# Nanobody substitutions at an aromatic site on a secretion sorting domain

A tyrosine on a β-strand stands out in this site, surrounded by other aromatic rings, glutamates and lysines. It belongs to the target, a secretion system C-terminal sorting domain-containing protein from Ignavibacteriota.

Target sequence: MIISSDGIMMTKQFIFSYAGPKEFKLEQNFPNPFNPTTTIQYQIPVIASETKQSAVKLIVYDILGSEVATLVNDEQEAGYYEVSWNASNFASGAYIYRLQTGSFVSVKKMMLLR

Starting nanobody (VHH): QVQLQESGGGLVQAGGSLRLSCTASGRSLSNYVFGWFRQAPGKEREFVATVLWSSGYTDYADSVKGRFTISRDNAKNTVYLQMNSLKPEDTAVYYCAAEELLSGSSGEGDAYWGQGTQVTVSS

Predicted complex (target, then binder):
């Protein structure tokens, strides 16, 4: 909460950060198939601990299991998030993206059609 | 820039139903989360329901689960709150809200409130 120079309490811009999602979730990318850019949305819930940011990794792999991109590797507060991947330097095919936050893991597949 | 206009509030007897609408004008909504909040006289604003525009994912406050349903209509740029089995304690001004999804670790994005619509549930 920020107070302005005239003493009036200024409201934070993040309406949904304190009334945020109740569960972790990884959404299917869109568009899918994509060329060459796609968007991945996910959500980080409010966690029982006082300070809590979650350690969040969102990594793209090829079908052989090799890491090809790191889209998120950061501490994040509760909220609704998105990130884009521009795959213009990658071959057409299936890719896997994996969200890990502590013990939560979710995996989805996406199709690049160049 | 997004502008929000609520409608559908009114007076209804306990056990009745009401549907609120929130029409968004402006640009693409695919990177926004929408929700309804309410504020009764003398109380703090409280969360009611959320819908993620792109996927349709929803979430609800425990006090309204099973009675209220949030949805959206892509063609009309409209979010709805269907309120069934209304109770006097649901009496409040209901506000539509929209907030841009967070990009990476950024904690800043555009956020908008509607002007509110009164819902009054008589016993």

That tyrosine, target Tyr80, initially meets binder Val33 in CDR1 and Leu101 in CDR3, while the binder's Leu102 pairs its backbone with target Tyr80 and Glu82. Numbering is sequential along each chain, not by an antibody scheme.

All structures and binding outcomes here are predictions, untested by experiment. Substitutions are always in the binder, and each variant is compared with the parent sequence, the best design up to that point.

## Variant 1

The CDR3 set p.Leu102Tyr/p.Ser105Met/p.Gly107Asp is predicted to be strongly deleterious. In the parent sequence, Leu102 rests against target Phe14 and Tyr81, while the other two positions only graze the target. The variant cannot be placed reliably, so the cause is unresolved.

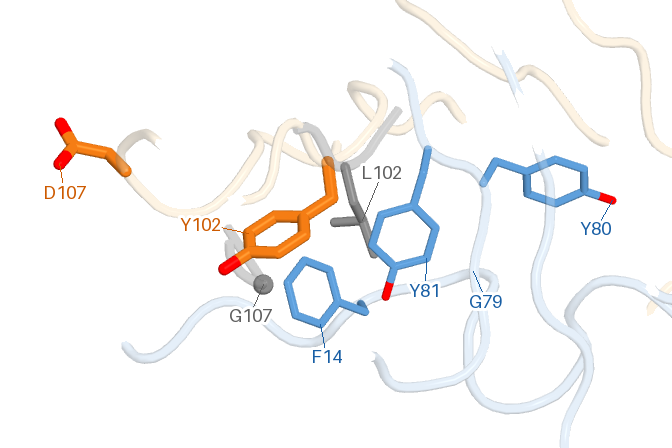
The substitutions p.Leu102Tyr/p.Gly107Asp are shown with old side chains gray, new ones orange, and target Phe14, Tyr80 and Tyr81 blue. Each close-up shows one of several predicted models, with close polar atoms joined by dashes; a bond that most other predictions lack is treated as absent in the text.

## Variant 2

With p.Gly35Asp/p.Leu52Asn, the design comes out far behind in the prediction. Before the change, Leu52 in CDR2 lies against target Glu27, and Gly35 in CDR1 has no stable contact. No dependable complex emerges. A charge at a probably enclosed glycine position may be disruptive, but neither substitution is tested alone.

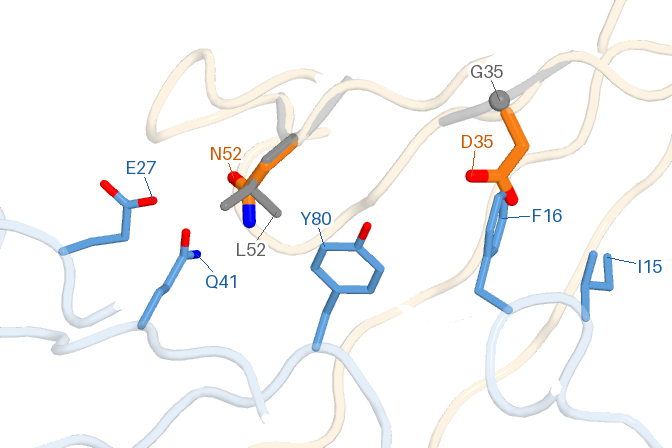
The variant p.Gly35Asp/p.Leu52Asn is overlaid on the parent pose near target Ile15, Phe16, Glu27 and Tyr80.

## Variant 3

The combination p.Ser28Thr/p.Leu101Phe/p.Leu102Arg is predicted to strengthen binding and becomes the parent sequence. Phe101 covers the same target residues as leucine: Gln41, Tyr80, Tyr81 and Glu82. Arg102 keeps the backbone pairing, adding a salt bridge to target Glu77 and a hydrogen bond to Tyr81. Position 28 in CDR1 still makes no lasting contact.

Elsewhere, binder Phe47 and Thr50 gain packing with target Phe16, while binder Tyr57 loses target Gln43. Arginine's reach and charge plausibly contribute, although the gain belongs to the set.

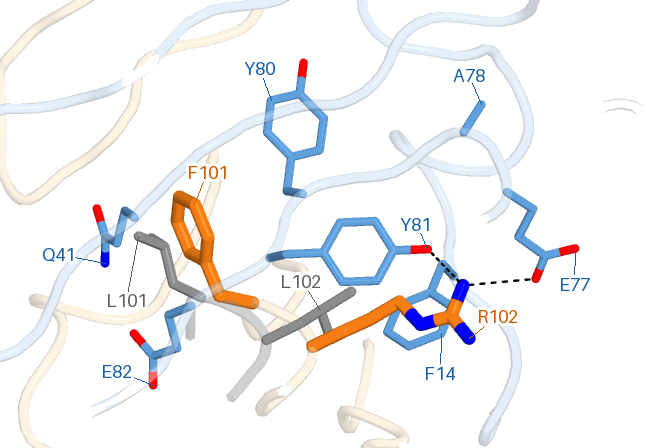
The substitutions p.Leu101Phe/p.Leu102Arg appear with target Gln41, Glu77, Tyr80, Tyr81 and Glu82.

## Variant 4

In CDR3, p.Glu100Lys/p.Ala111Val comes out ahead in the prediction, and both substitutions are retained. Lys100 gives up a marginal contact with target Phe14. Val111 loses alanine's backbone hydrogen bond to target Thr11 and its packing with Ile15.

The binder shifts, moving framework Phe37 and Phe47 from target Phe16 to Tyr18. The local losses do not explain the benefit, which may come from this repositioning.

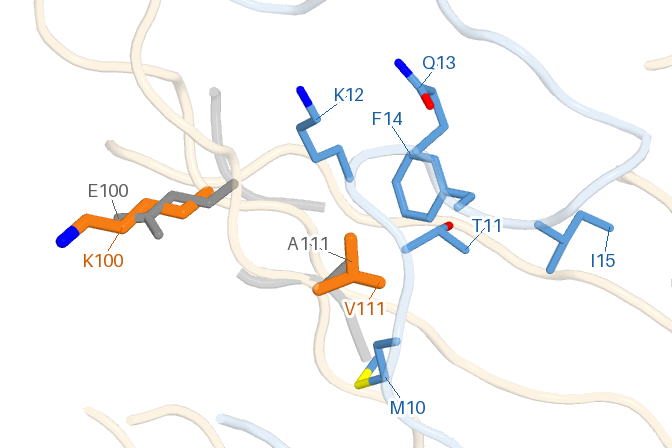
Target Thr11, Phe14 and Ile15 are drawn beside p.Glu100Lys/p.Ala111Val.

## Variant 5

Introducing p.Leu52Ser/p.Ser105Gly/p.Glu108Pro is predicted to weaken binding. The shorter Ser52 keeps target Tyr80 but loses Glu27, and Gly105 loses serine's hydrogen bond to target Asp74. Position 108 remains peripheral. The pose also shifts, separating binder Ser30 and Ser54 from target Phe30. These losses apparently outweigh new CDR2 contacts with target Tyr18, Pro21 and Lys22.

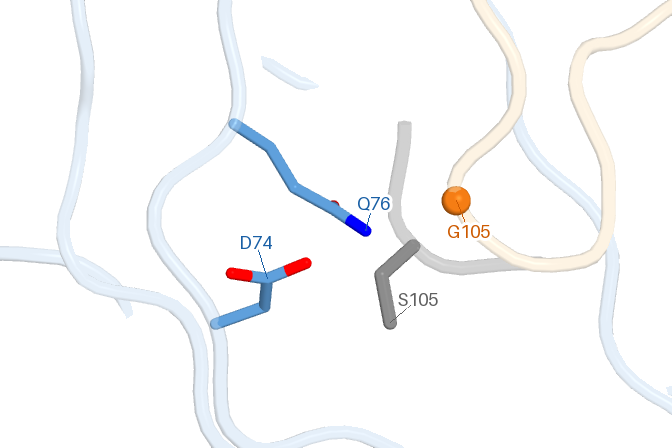
The substitution p.Ser105Gly is shown near target Asp74 and Gln76.

## Variant 6

On its own, p.Leu52Arg is predicted to be deleterious. Arginine forms a salt bridge with target Glu27 and a hydrogen bond with Gln43, but gives up leucine's packing against Tyr80. The binder moves, and its Tyr60 backbone releases target Lys22. The new polar contacts seem not to repay the lost hydrophobic fit and the cost of removing water from a charge.

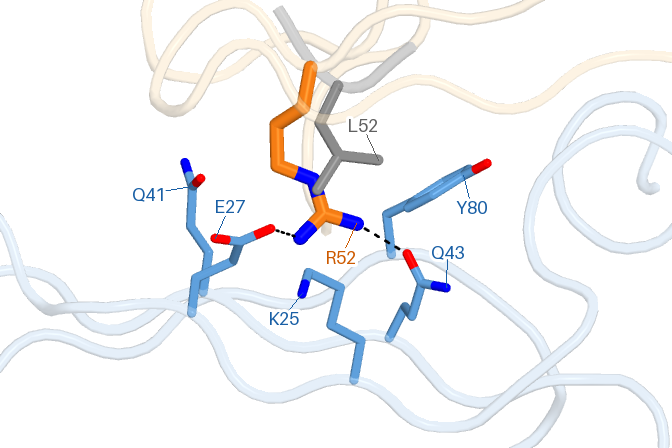
Target Glu27, Gln43 and Tyr80 accompany p.Leu52Arg.

## Variant 7

The substitution p.Glu99Asp is predicted to weaken binding greatly. In the parent sequence, this CDR3 glutamate only brushes target Tyr80, and aspartate makes no stable contact. Charge is unchanged, which suggests that side-chain length or loop geometry matters. The contacts alone do not explain so large an effect.

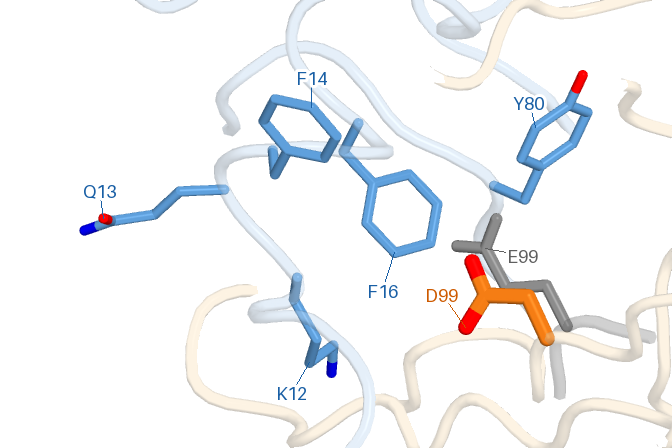
The substitution p.Glu99Asp appears with target Phe14, Phe16 and Tyr80.

## Variant 8

The set p.Ser55Gly/p.Glu99Gln/p.Glu108Leu falls far behind in the prediction. It removes the Ser55 side chain in CDR2, a hydrogen-bond partner of target Glu27, along with two negative charges that scarcely meet the target. The model finds no convincing arrangement, and the three effects cannot be separated.

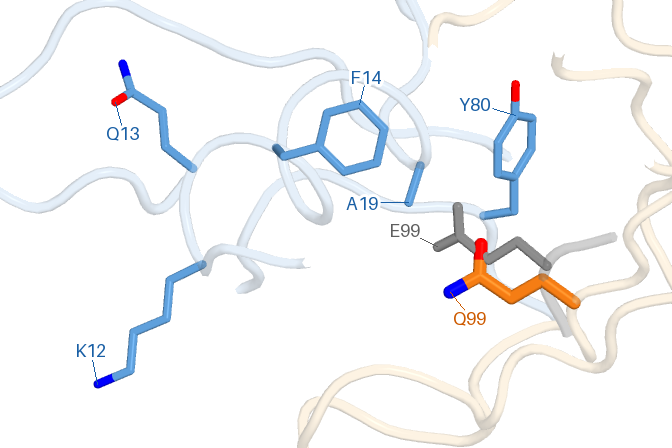
Target Lys12, Phe14 and Tyr80 are shown around p.Glu99Gln.

## Variant 9

Weaker binding is predicted for p.Ser30Tyr/p.Thr50Ile/p.Ser105Gly. Binder Tyr30 keeps the backbone hydrogen bond to target Gln41 but, despite its ring, loses serine's packing with target Phe30. Binder Ser54 also leaves that phenylalanine as the pose shifts. Position 50 stays marginal, and Gly105 again forfeits the bond to target Asp74. Any of these losses could contribute.

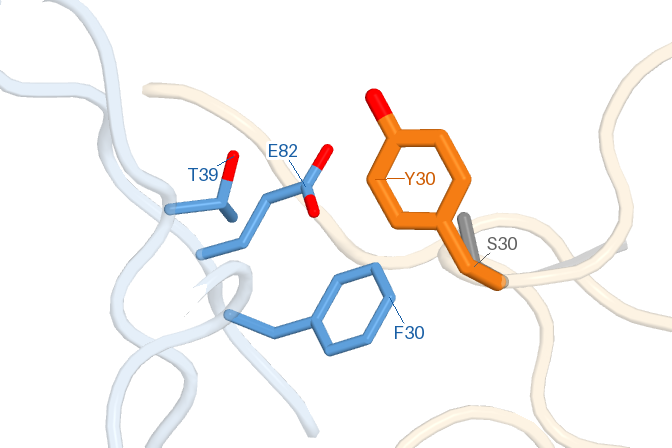
The substitution p.Ser30Tyr is drawn with target Phe30, Thr39 and Glu82.

## Variant 10

The combination p.Tyr57Leu/p.Asp59Glu/p.Gly109Leu is predicted to be neutral and is not retained. Leu57 still meets target Lys25 but cannot make tyrosine's hydrogen bond to Glu23. Glu59 adds a bond to the backbone of target Lys22, and framework Asp62 gains a salt bridge to that lysine. Leu109 hardly engages. Gains and losses may cancel.

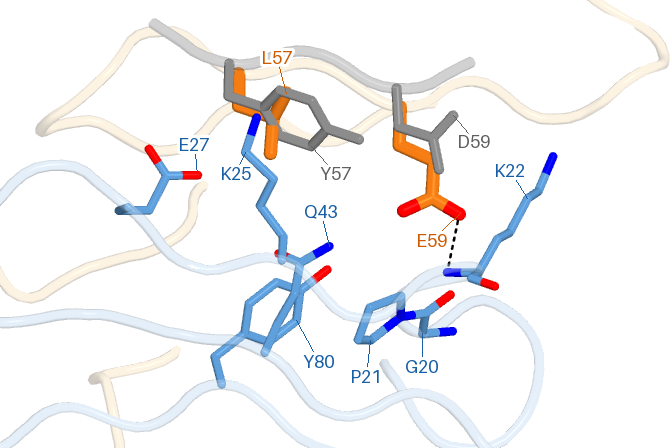
Target Lys22, Lys25 and Gln43 appear beside p.Tyr57Leu/p.Asp59Glu.

## Variant 11

The CDR3 substitution p.Asp110Phe is predicted to be beneficial and joins the parent sequence. Aspartate has no stable partner, whereas phenylalanine lies against target Tyr18, probably extending the aromatic patch formed with binder Phe37 and Phe47.

In the adjusted pose, Asp62 forms a salt bridge with target Lys22, and Arg102 bonds to the backbone of target Ala78. Ser105 loses its hydrogen bond to target Asp74, so that bond appears dispensable.

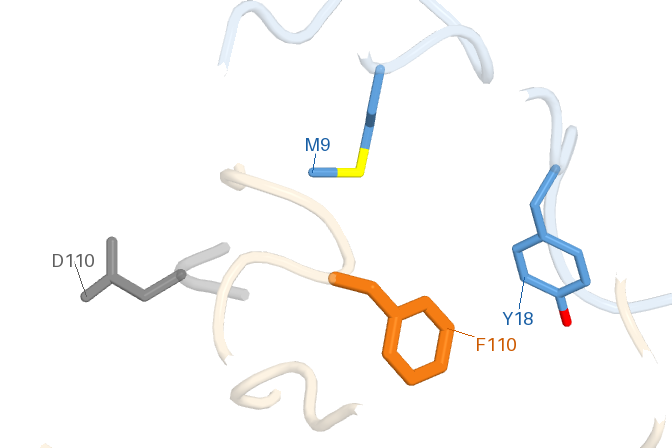
The substitution p.Asp110Phe is shown with target Met9 and Tyr18, the old binder overlaid on the new pose.

## Variant 12

Together, p.Asp59Tyr/p.Phe101Val/p.Gly109Tyr are predicted to be highly deleterious. No reliable complex is obtained. Valine may be too short to replace Phe101 across target Gln41 and Tyr80 to Glu82. However, the new tyrosines could also interfere, one replacing a partner of target Lys22 and the other a flexible CDR3 glycine.

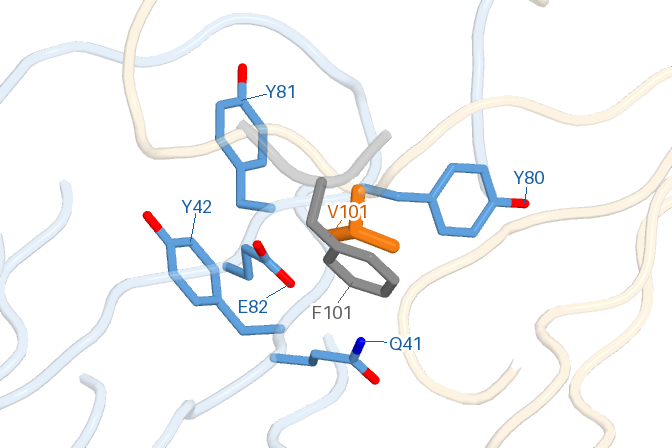
Target Gln41, Tyr80, Tyr81 and Glu82 are drawn around p.Phe101Val.

## Variant 13

The pair p.Phe101His/p.Arg102Lys comes out behind in the prediction. His101 meets the same target residues with a more polar ring. Lys102 preserves the backbone pairing and the packing with target Tyr81, but loses the salt bridge to Glu77 and the hydrogen bonds to Ala78 and Tyr81. Positive charge alone seems not to reproduce arginine's network, though histidine may share the cost.

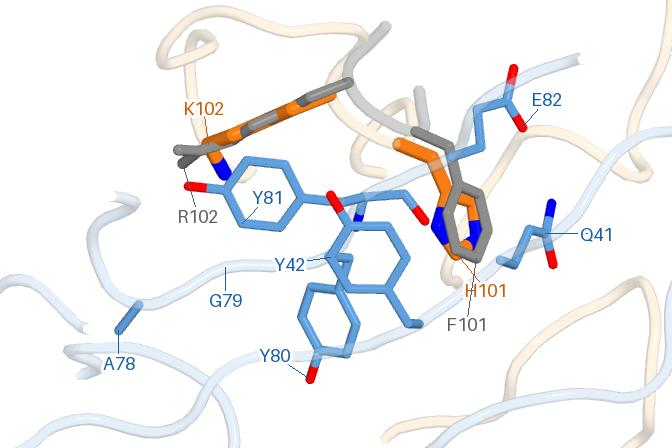
The substitutions p.Phe101His/p.Arg102Lys appear with target Gln41, Ala78, Tyr80 and Tyr81.

## Variant 14

Binding is predicted to weaken sharply with p.Phe101Lys/p.Phe110Asp. Lys101 keeps only target Tyr80, and the restored Asp110 abandons target Tyr18. Binder Phe37 also leaves Tyr18 as the pose shifts and other residues settle on target Phe16. Replacing both packing rings with charges probably suits these aromatic surfaces poorly.

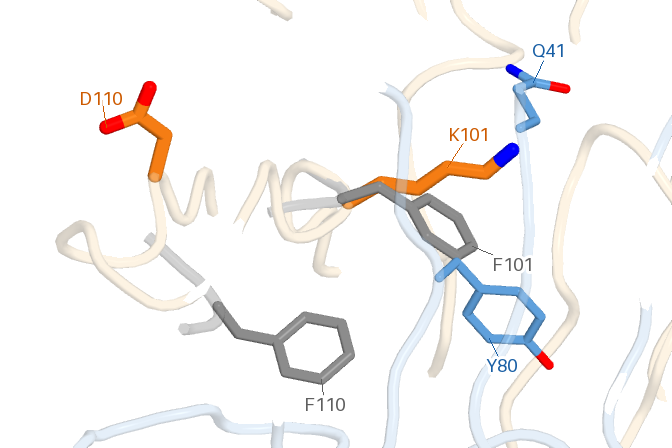
Target Gln41 and Tyr80 accompany p.Phe101Lys/p.Phe110Asp, with the old binder overlaid on the new pose.

## Variant 15

The set p.Asn31Thr/p.Phe101Leu/p.Glu108Pro comes out level in the prediction, leaving the parent sequence unchanged. Thr31 preserves the CDR1 hydrogen bond to target Glu82, Leu101 keeps phenylalanine's partners, and position 108 stays unengaged. Leucine's apparent adequacy hints that Arg102 matters more than Phe101 in variant 3.

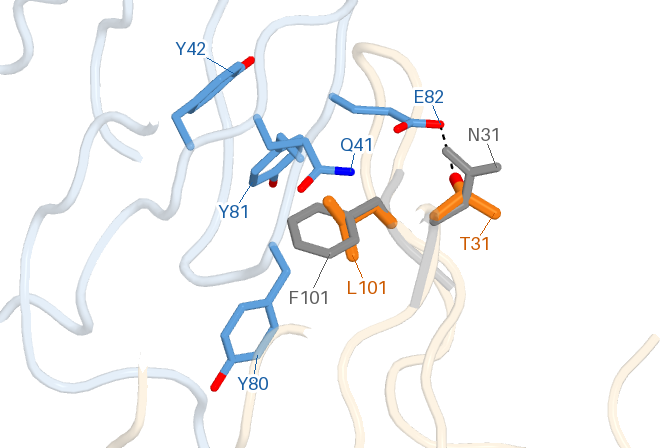
The substitutions p.Asn31Thr/p.Phe101Leu are shown with target Gln41, Tyr80 and Glu82.

## Variant 16

A neutral effect is predicted for p.Tyr57Phe, which is not carried forward. The CDR2 ring stays against target Lys25 and also reaches Gln43. The tyrosine makes no hydrogen bond to the target in this parent sequence, which may be why its hydroxyl is expendable.

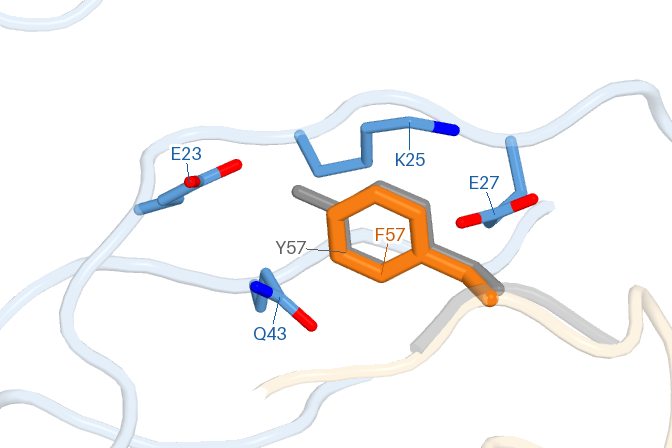
Target Glu23, Lys25 and Gln43 are drawn near p.Tyr57Phe.

## Variant 17

With p.Ser103Tyr, the design comes out far behind in the prediction. Serine only skims target Glu82, yet the variant has no trustworthy placement. A bulky ring here may disturb the adjacent backbone pairing of binder Arg102.

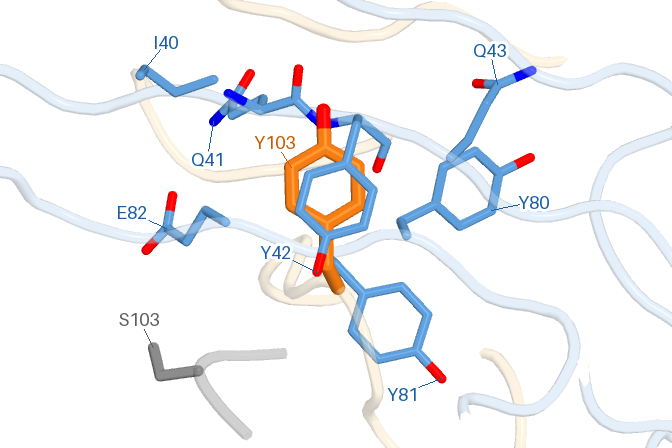
The variant p.Ser103Tyr is overlaid on the parent pose near target Tyr80, Tyr81 and Glu82.

## Variant 18

The combination p.Asp59Trp/p.Phe101Tyr/p.Ser103Gly is predicted to be severely deleterious. It adds bulk at a position facing target Lys22, puts a hydroxyl on the main CDR3 packing ring and probably loosens that loop. Without a credible model of the complex, no single cause can be assigned.

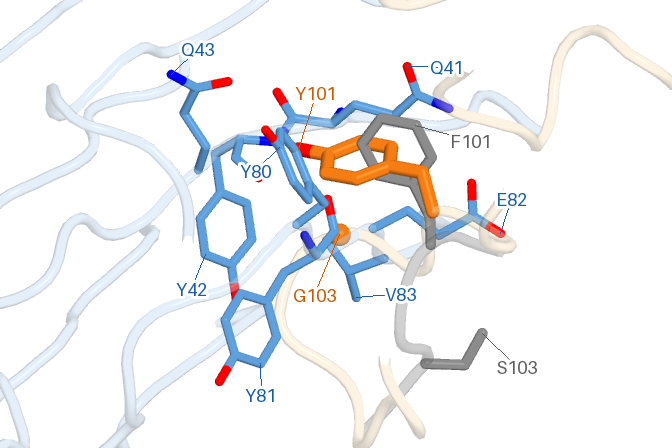
Target Gln41, Tyr80, Tyr81 and Glu82 appear with p.Phe101Tyr/p.Ser103Gly.

## Resulting design and target preferences

The best design is variant 11, carrying p.Ser28Thr/p.Glu100Lys/p.Leu101Phe/p.Leu102Arg/p.Asp110Phe/p.Ala111Val. It comes out far ahead of the starting nanobody in the prediction, with a confidently modelled interface.

Final sequence: QVQLQESGGGLVQAGGSLRLSCTASGRTLSNYVFGWFRQAPGKEREFVATVLWSSGYTDYADSVKGRFTISRDNAKNTVYLQMNSLKPEDTAVYYCAAEKFRSGSSGEGFVYWGQGTQVTVSS

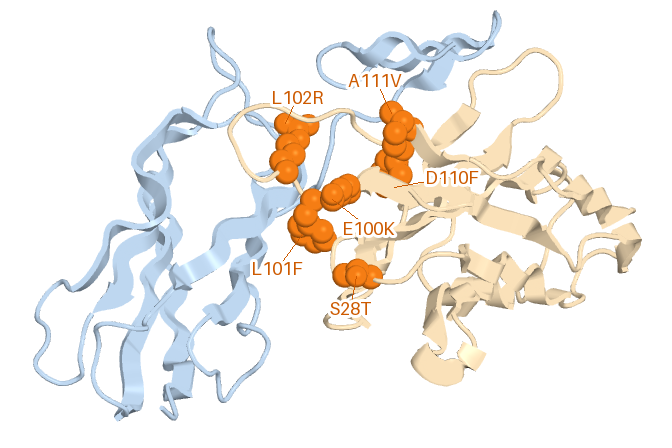
The final complex shows the target in pale blue and the binder in pale orange, with side chains that differ from the start as orange spheres.

The predictions favor a CDR3 that pairs its backbone with the target strand from Tyr80 to Glu82. Binder position 101 suits a sizeable hydrophobic side chain, phenylalanine or leucine. Position 102 suits arginine, which reaches target Glu77, Ala78 and Tyr81. Phenylalanine at 110, the only benefit isolated by a single substitution, joins framework Phe37 and Phe47 on target Tyr18.

Around this core, the models favor keeping Leu52 against target Glu27 and Tyr80, and small residues at binder positions 30 and 54 beside target Phe30. Binder positions 31 and 57 appear to tolerate replacements that preserve their main contacts.

The predictions argue against arginine at 52, aspartate at 99 and tyrosine at 103, each tested alone. Less certainly, they also disfavor short or polar residues at 101, lysine at 102 and large aromatics at 59, which appear only in combinations.